Student: The target is a bacterial gamma carbonic anhydrase family protein. What chemical problem does its surface pose for a nanobody?

Tutor: The site spans helices, strands and loops, mixing hydrophobic side chains and exposed backbone with a lysine and an aspartate. A binder has to cover the greasy parts while compensating any polar group it takes away from water. All the structures here are models, and every statement about binding is a prediction drawn from them, not a measurement.

Student: Here is the target: MENVKRRLQTEPIVGKRVFIADSADIIGEVELADDSSVWFNVVLRGDVEKITIGRCSNVQDGTVVHTTLNKYPTIIGNYVTVGHNAMLHGCTIKDNVLIGIGAIVLDNAVVGENSIVAAGALIPPGKEFPPNSLLMGSPAKVAKTLTEDDIKGIKDYADRYIKYKELYLSEGYKRS

And the starting nanobody: EVQLVESGGGLVQAGGSLRLSCVASGITIDGHSLAWYRQPPGNERDWVATIEGIFRFYADSVKGRFTVSRDNAKNTLYLQMNSLEPEDTATYYCWDNLANIWGQGTLVTVSS

Predicted starting complex, target first:
Amino acid sequence: MENVKRRLQTEPIVGKRVFIADSADIIGEVELADDSSVWFNVVLRGDVEKITIGRCSNVQDGTVVHTTLNKYPTIIGNYVTVGHNAMLHGCTIKDNVLIGIGAIVLDNAVVGENSIVAAGALIPPGKEFPPNSLLMGSPAKVAKTLTEDDIKGIKDYADRYIKYKELYLSEGYKRS
Amino acid sequence: EVQLVESGGGLVQAGGSLRLSCVASGITIDGHSLAWYRQPPGNERDWVATIEGIFRFYADSVKGRFTVSRDNAKNTLYLQMNSLEPEDTATYYCWDNLANIWGQGTLVTVSS
């Protein structure tokens, strides 16, 4: 409980040109690298272990990221897109990964770089998946090895969100 | 009642084309990961194609011949099958990964 008490008083470490939506909750030991973005109604709760989000990554509306007490942080790499209403709990997401809408990634799981977790897929606890994979199902399995064009498409998706967050930062927005 | 209903199957000669449809009801498919699978006679169900956001993925055996697409306004998933071969003979199923539901299947028979 001493580490939890400490983390509750810890301010997030926020890099340059980061967008954080007004309705996002960011609590505890959370690091957001340069050009990352956290969208509306996202919860990043780094109270029982840390959360790190790499450069140029985006965490979209309604996603919940939590950790496992004294065991598993959640580590999100660079150029990662985490789709709407995903659930990431105590896992590692390598670089250039797309987490589909409503996907669930559980404790001590590892999603290898350049991969796609299909919308609604469930990545079981402790499962490590190789890079360049399309992951589908509940529980997820490797459906296909991704091509170079597919991998470029993941990067383009993350780049699009960099442009979006730049627009939000520069122009602002009205809220009702 | 949530349902996926395939249609458009039938008998076609090798080299021919068919377009399969999968109409969803009781759920909206926008934003969902949708796939086509096929089960050849006496064999296991094999993955054919997936549509995921802007991405389209194909099994190697059908790449270049099949095209997956969707029309969100009609809540329908499509599979355009060209240059059909006898080994494409199977019951074709659509699957919604998010809802974890399957259609009933539509039979495609390709004669030589």
């Amino acid at each position: 409980m001493e580490n939890v008490k400490r983390r509750l008083q810890t301010e997030p470490i926020v890099g340059k040109r980061v967008f954080i939506a007004d309705s996002a909750d960011i609590i505890g030991e959370v690091e957001l690298a340069d050009d990352s973005s956290v969208w509306f109604n996202v919860v990043l709760r780094g109270d029982v272990e840390k959360i790190t989000i790499g450069r140029c990554s985006n965490v979209q509306d309604g996603t919940v990221v939590h950790t496992t007490l004294n065991k598993y942080p959640t580590i999100i790499g660079n150029y990662v897109t985490v789709g709407h209403n995903a659930m990431l709990h105590g896992c590692t997401i390598k670089d250039n990964v797309l987490i589909g809408i409503g996907a669930i990634v559980l404790d001590n799981a590892v999603v290898g770089e350049n991969s796609i977790v299909a919308a609604g897929a469930l990545i079981p606890p402790g499962k490590e998946f190789p890079p360049n994979s399309l992951l589908m199902g509940s529980p997820a399995k490797v459906a296909k090895t991704l091509t170079e064009d597919d991998i470029k498409g993941i990067k383009d998706y993350a780049d699009r969100y960099i442009k979006y967050k730049e627009l939000y930062l520069s122009e602002g927005y009205k809220r009702s | 009642e949530v349902q996926l209903v395939e249609s458009g199957g039938g008998l076609v000669q090798a080299g021919g084309s068919l377009r399969l449809s999968c109409v969803a009801s009781g759920i909206t498919i926008d934003g969902h990961s949708l796939a086509w699978y096929r089960q050849p006679p006496g064999n296991e169900r094999d993955w054919v194609a997936t549509i995921e956001g802007i991405f389209r993925f194909y099994a190697d055996s059908v790449k270049g011949r099949f095209t997956v697409s969707r029309d969100n306004a009609k809540n329908t998933l499509y599979l355009q099958m060209n240059s059909l071969e006898p080994e494409d003979t199977a019951t074709y199923y659509c699957w919604d990964n998010l809802a974890n539901i399957w259609g009933q299947g539509t039979l495609v028979t390709v004669s030589s």

Numbering sequentially along each chain, with no antibody scheme, where do they meet?

Tutor: Mostly at the binder's CDR2, through T50, E52, I54, F55 and F57. Its S33 in CDR1 and N97 in CDR3 reach target A119, and framework W47 lies against target K144.

Student: What happens with S33T/E52V/L98F in the binder?

Tutor: S33 rests on target A119, while E52 touches A118 and hydrogen-bonds to the A119 backbone. The binder's L98, in CDR3, grazes target I101, A119 and G120. This mutant ranks worse than the parent, meaning the best design so far. It has no reliable placement on the target, and the three effects can't be separated.

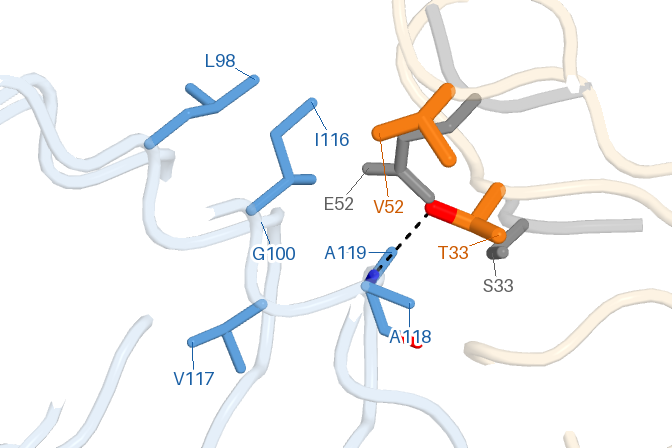
E52V and S33T near target A118 and A119, with old side chains gray, new ones orange and target residues blue. Only one of the repeated predictions is pictured each time, with dashes for its possible hydrogen bonds; the text follows the consensus of the predictions, so the two can differ.

Student: What about F57W? F57 sits against target L134, K144, L146 and D150.

Tutor: The ranking is about the same, so the parent stays. Tryptophan keeps the first three contacts, reaches target I116, and hydrogen-bonds to D150 instead of packing there. The new contacts bring no evident net gain.

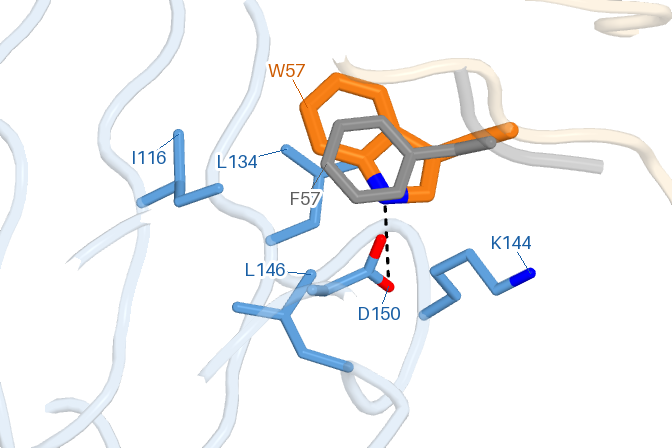
F57W among target I116, L134, K144, L146 and D150.

Student: I54 leans on target Y157. How does I54P fare?

Tutor: Predicted binding is essentially unchanged, and I54 is kept. Proline also meets Y157, suggesting that a compact nonpolar side chain suffices and that this part of the loop tolerates a restricted backbone.

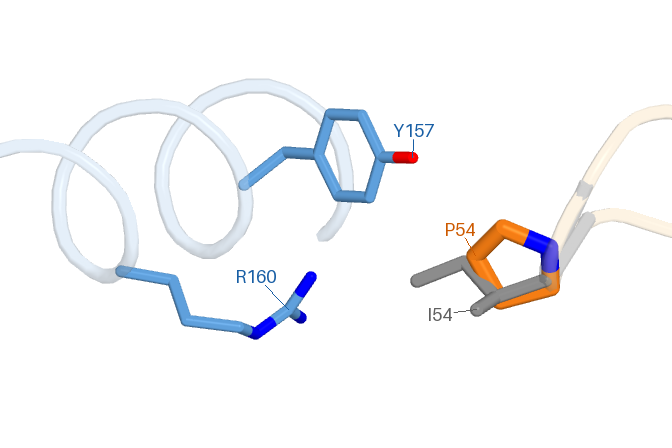
I54P beside target Y157 and R160.

Student: And E52V alone, replacing the glutamate at target A118 and A119?

Tutor: It is predicted to impair binding, and no dependable bound arrangement emerges. Valine's side chain cannot hydrogen-bond, and it is probably too short to compensate by packing. This substitution could account for the earlier triple mutant's result, though that doesn't clear its companions.

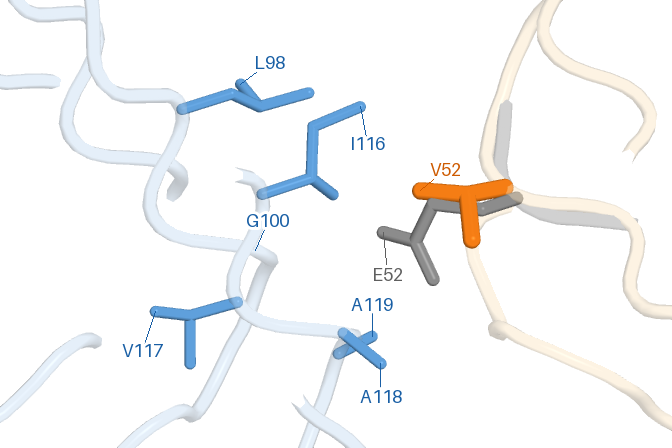
E52V with target L98, I116, A118 and A119.

Student: What does T50L/E52D/F55I do?

Tutor: T50 touches target M136, E52 holds A118 and A119, and F55 lies across I116 and the helix residues D150, G153 and I154. The mutant ranks worse, with its position on the target uncertain. Aspartate may fall short of glutamate's reach, and isoleucine may cover less of the helix than a flat ring, but neither is isolated here.

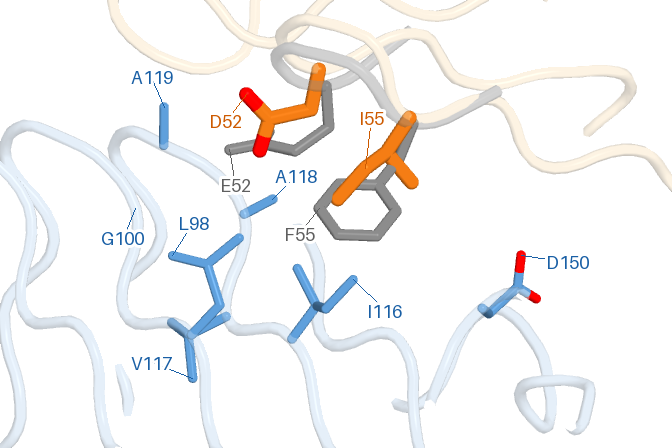
F55I and E52D laid onto the parent's pose, near target I116, A118, A119 and D150.

Student: Suppose the combination is T50Y/F55I/R56K?

Tutor: That again changes the residues facing target M136 and the helix, plus R56, a CDR2 residue with no steady contact. It too ranks worse and gives no trustworthy complex. F55I is common to both mutants, which casts suspicion on it, but both also put a bulkier residue at binder position 50.

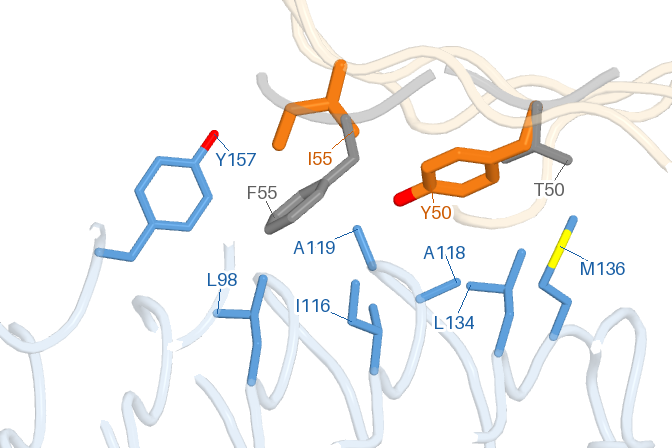
F55I and T50Y with target I116, L134, M136 and Y157.

Student: Y58, in CDR2, only brushes target K144. What comes of Y58D?

Tutor: It ranks better and becomes the parent. D58 makes a backbone hydrogen bond with K144, and the binder's L98 now settles against target A119. A backbone bond doesn't require aspartate, so the benefit may be indirect: a smaller, negative side chain near the lysine could let the chains sit closer.

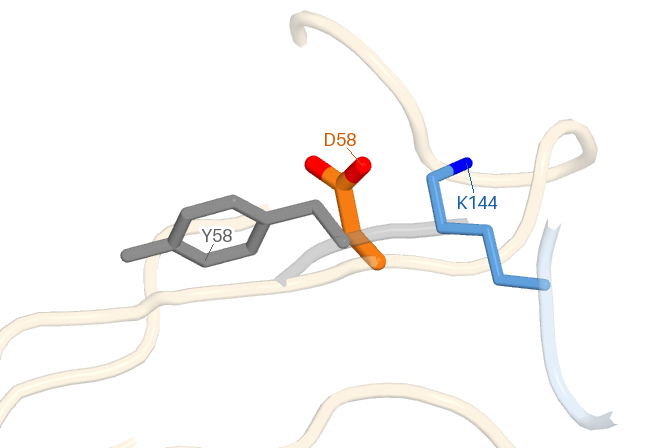
Y58D next to target K144.

Student: With D58 in place, what about F57W? F57 still touches target L134, K144, L146 and D150.

Tutor: Here it is predicted to impair binding, so F57 stays. The tryptophan contacts target I116, L134 and K144, but not L146 or D150. Although D58 gains a salt bridge with K144, binder S33, W47 and T50 lose their packing on A119, K144 and M136, respectively. The larger ring may be shifting the binder at its neighbors' expense.

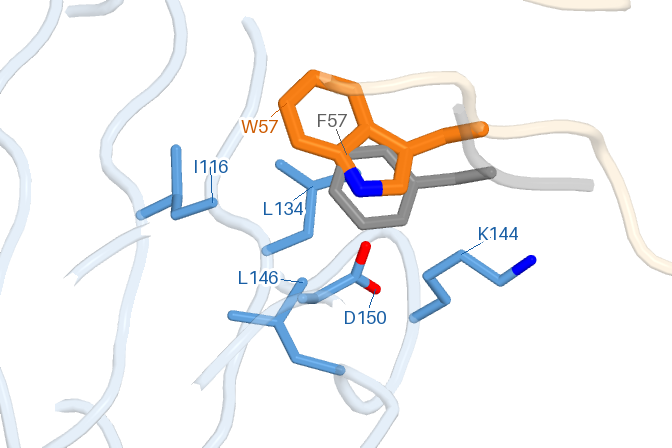
F57W surrounded by target I116, L134, K144, L146 and D150.

Student: How does E52M/F57W/N97M compare?

Tutor: In the parent, E52 and N97 both hydrogen-bond to the backbone of target A119, E52 also touches A118, and F57 sits as you describe. This mutant ranks better, and all three substitutions carry forward. M52 packs against target L98, I116 and A118, and M97 against M136. W57 keeps all of phenylalanine's partners, adds I116 and hydrogen-bonds to D150. Binder W47 gains target A143, while binder S33 and L98 loosen from A119, the latter also from G120.

Flexible nonpolar chains plausibly suit this hydrophobic patch better than polar groups, which are costly to strip of water. They may also let tryptophan settle, though no single substitution can take the credit.

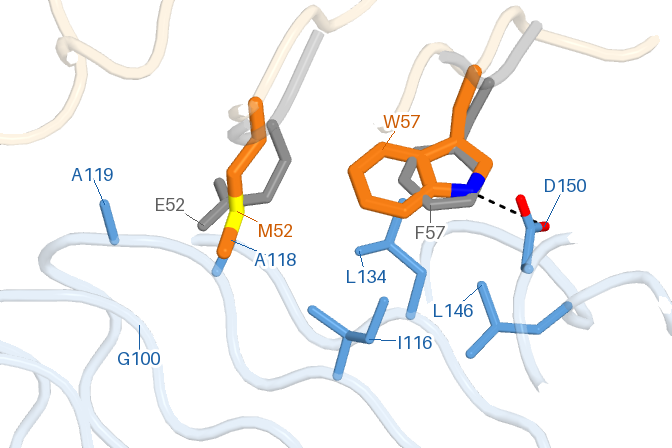
F57W and E52M with target I116, A118, L134, L146 and D150.

Student: From that parent, what about F55N/W57F/M97I?

Tutor: F55 now spans target L98, I116, D150, G153, I154 and Y157, while W57 links the strand residues to D150 and M97 covers M136. The mutant ranks far worse and cannot be placed with confidence. Putting a small polar asparagine into such a nonpolar spot is a likely cause, although losing tryptophan's hydrogen bond or methionine's reach may contribute.

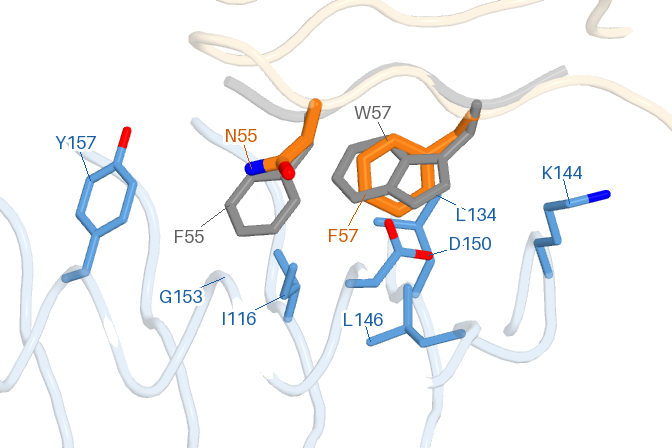
W57F and F55N laid onto the parent's pose, near target I116, L134, D150 and Y157.

Student: And S33A/T50A/L98Q?

Tutor: At this point S33 only skims target A119, T50 touches M136, and the binder's L98 rests on I101. The combination is predicted to improve binding and becomes the parent. A33 and A50 keep their predecessors' contacts, and Q98 reaches both I101 and A119. W57 stops packing on D150 but retains the hydrogen bond. Smaller residues may ease the fit, or glutamine may suit the target loop's exposed backbone; the contacts don't decide between these.

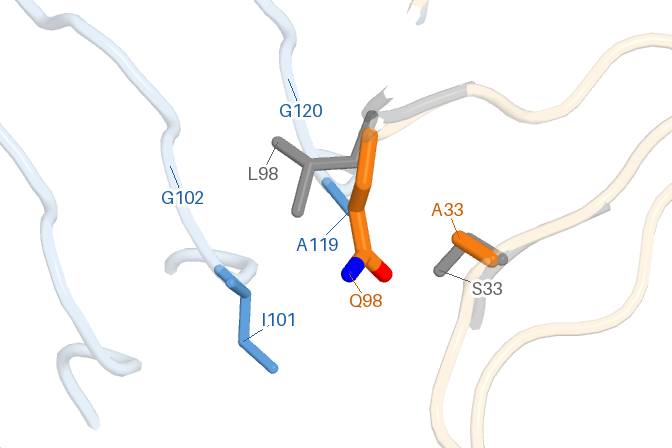
L98Q and S33A beside target I101, A119 and G120.

Student: I54 still meets target Y157. What does I54P do in this setting?

Tutor: It ranks about level with the parent and isn't adopted. Proline again preserves the Y157 contact, so the tolerance holds in two backgrounds.

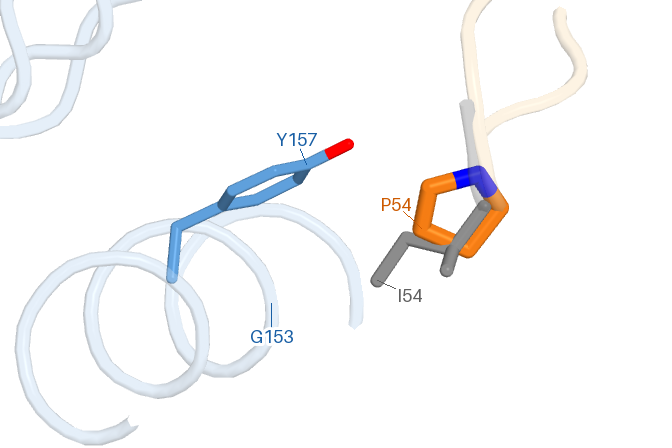
I54P near target G153 and Y157.

Student: What about G53M/I54M/Q98F?

Tutor: G53, in CDR2, is in marginal contact with target Y157, I54 sits firmly on it, and Q98 touches I101 and A119. The result ranks worse. M53 gains packing on target L98 and Y157, but M54 only grazes Y157 and R160, F55 loses Y157, and F98 keeps just I101. The new bulk may displace contacts that already fit well.

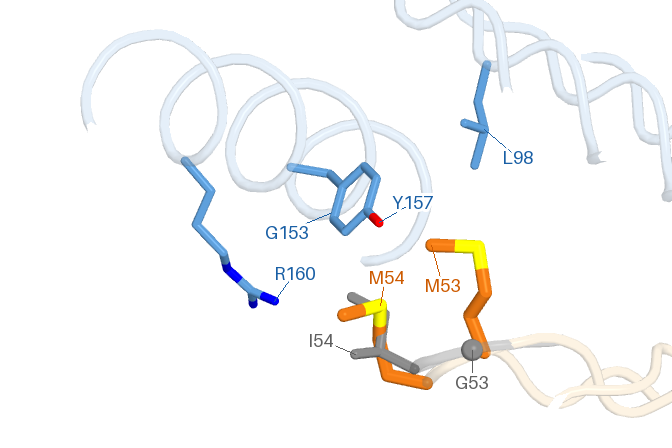
I54M and G53M with target L98, G153, Y157 and R160.

Student: How does I54L/F55L/D58E fare? Those residues supply the contact with target Y157, the ring across the helix and the backbone bond to K144.

Tutor: It is predicted to impair binding severely, and no convincing complex forms in the model. Each substitution preserves hydrophobicity or charge, so shape probably matters. Every mutant that replaces F55 ranks worse, which points to the ring, though it is never changed alone.

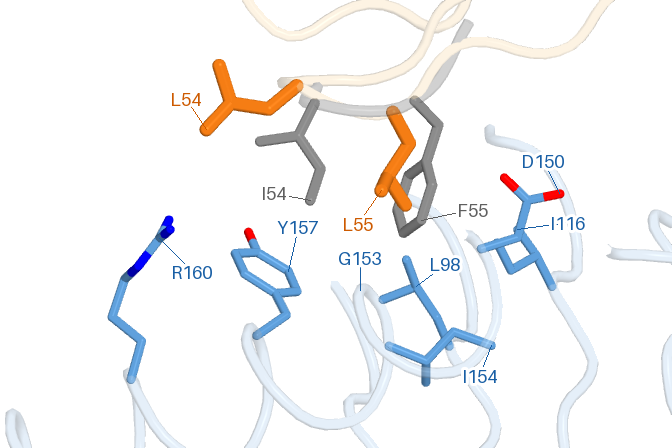
F55L and I54L among target I116, D150, G153, I154 and Y157.

Student: What happens with G31K/A50P/G53K?

Tutor: G31, in CDR1, has no lasting contact, A50 touches target M136, and G53 lies at the edge of Y157. This one ranks far worse, leaving no reliable contacts to read. Proline could distort the start of CDR2, while the lysines add bulk and charge where glycine's flexibility may be needed.

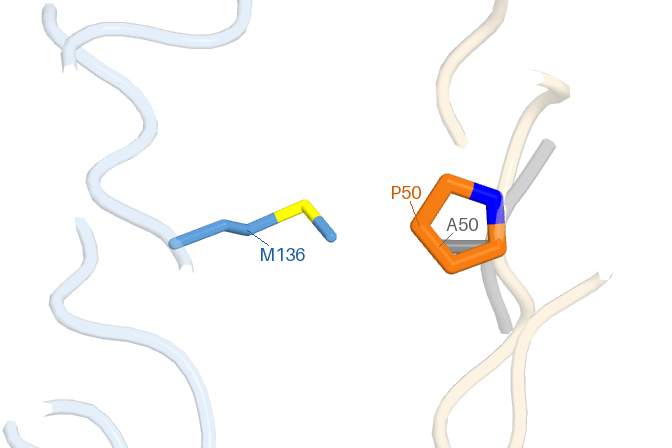
A50P laid onto the parent's pose, beside target M136.

Student: M52 lies against target L98 and A118. What about M52R?

Tutor: A large impairment of binding is predicted, and the binder has no well-defined placement. Arginine has the length, but probably forces a bulky positive group into a nonpolar patch. Taken with valine's result, that suggests a need for both reach and a slim fit. The original glutamate may get by through its smaller size and its hydrogen bond.

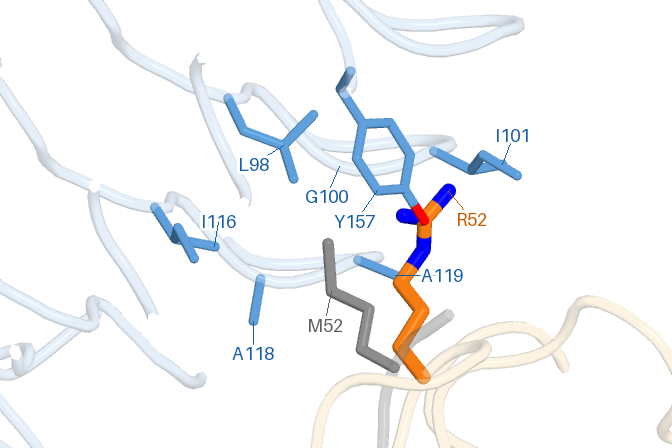
M52R laid onto the parent's pose, near target L98, I116, A118 and A119.

Student: And W57L/M97Q/Q98V?

Tutor: W57 covers target I116, L134, K144 and L146 and bonds to D150; M97 touches M136, and Q98 meets I101 and A119. The mutant ranks far worse, without a credible bound structure. Leucine offers less surface than tryptophan and no side-chain hydrogen bond, and glutamine is a more polar partner for M136. Either could matter, as could the shorter valine.

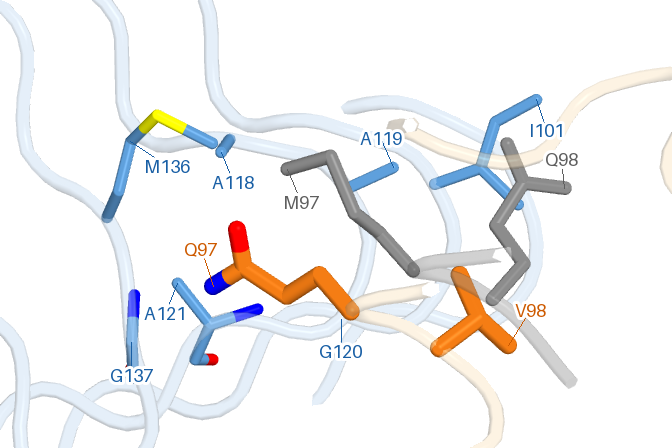
M97Q and Q98V with target I101, A119, G120 and M136.

Student: What does A50P do by itself, at the contact with target M136?

Tutor: It ranks far worse. Yet P50 still touches M136, and W57 even regains packing on D150, so the contacts don't explain the result. Proline lacks a backbone NH and may strain the strand leading into CDR2. It could also be enough to explain G31K/A50P/G53K, leaving the lysines' effect unknown.

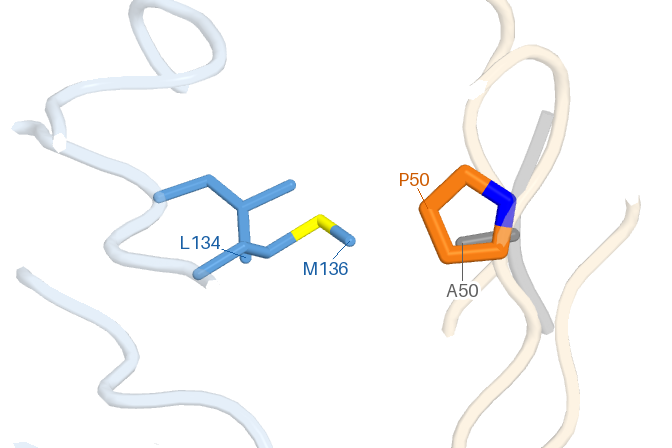
A50P next to target L134 and M136.

Student: Which design comes out best overall?

Tutor: The one carrying S33A/T50A/E52M/F57W/Y58D/N97M/L98Q. It ranks far better than the start, and its predicted interface is moderately confident. Its sequence is: EVQLVESGGGLVQAGGSLRLSCVASGITIDGHALAWYRQPPGNERDWVAAIMGIFRWDADSVKGRFTVSRDNAKNTLYLQMNSLEPEDTATYYCWDMQANIWGQGTLVTVSS

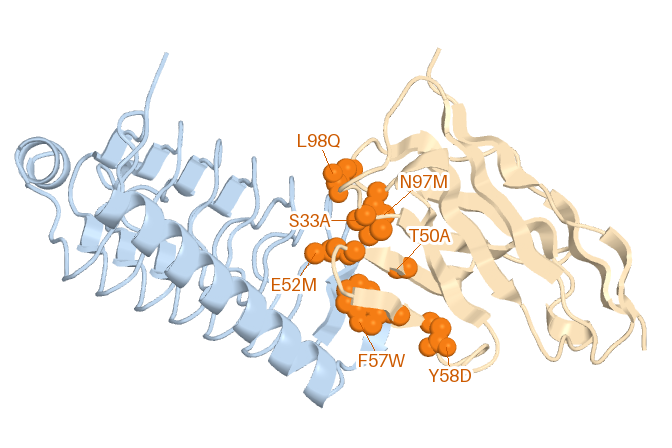
The whole final complex, with the target pale blue, the binder pale orange and side chains that differ from the start as orange spheres.

Student: So what does this target want from a binder?

Tutor: The predictions favor a hydrophobic center built on CDR2. Binder F55 lays an aromatic ring over target L98, I116 and the helix, and W57 covers the patch around L134 and L146 while bonding to D150. That tryptophan appears in an improvement only alongside M52 and M97, flexible nonpolar chains that reach target L98 and A118, and M136, respectively. Position 54 takes either isoleucine or proline against Y157.

Around the center, they favor small residues at binder positions 33 and 50, glutamine at 98, and aspartate at 58. Target K144 is held by the D58 backbone bond, a salt bridge from framework D60, and packing from W47, which also covers L134, M136 and A143.

They disfavor proline at 50 and valine or arginine at 52. With less certainty, because the substitutions come in groups, they also argue against replacing the ring at 55 or adding bulk at 53.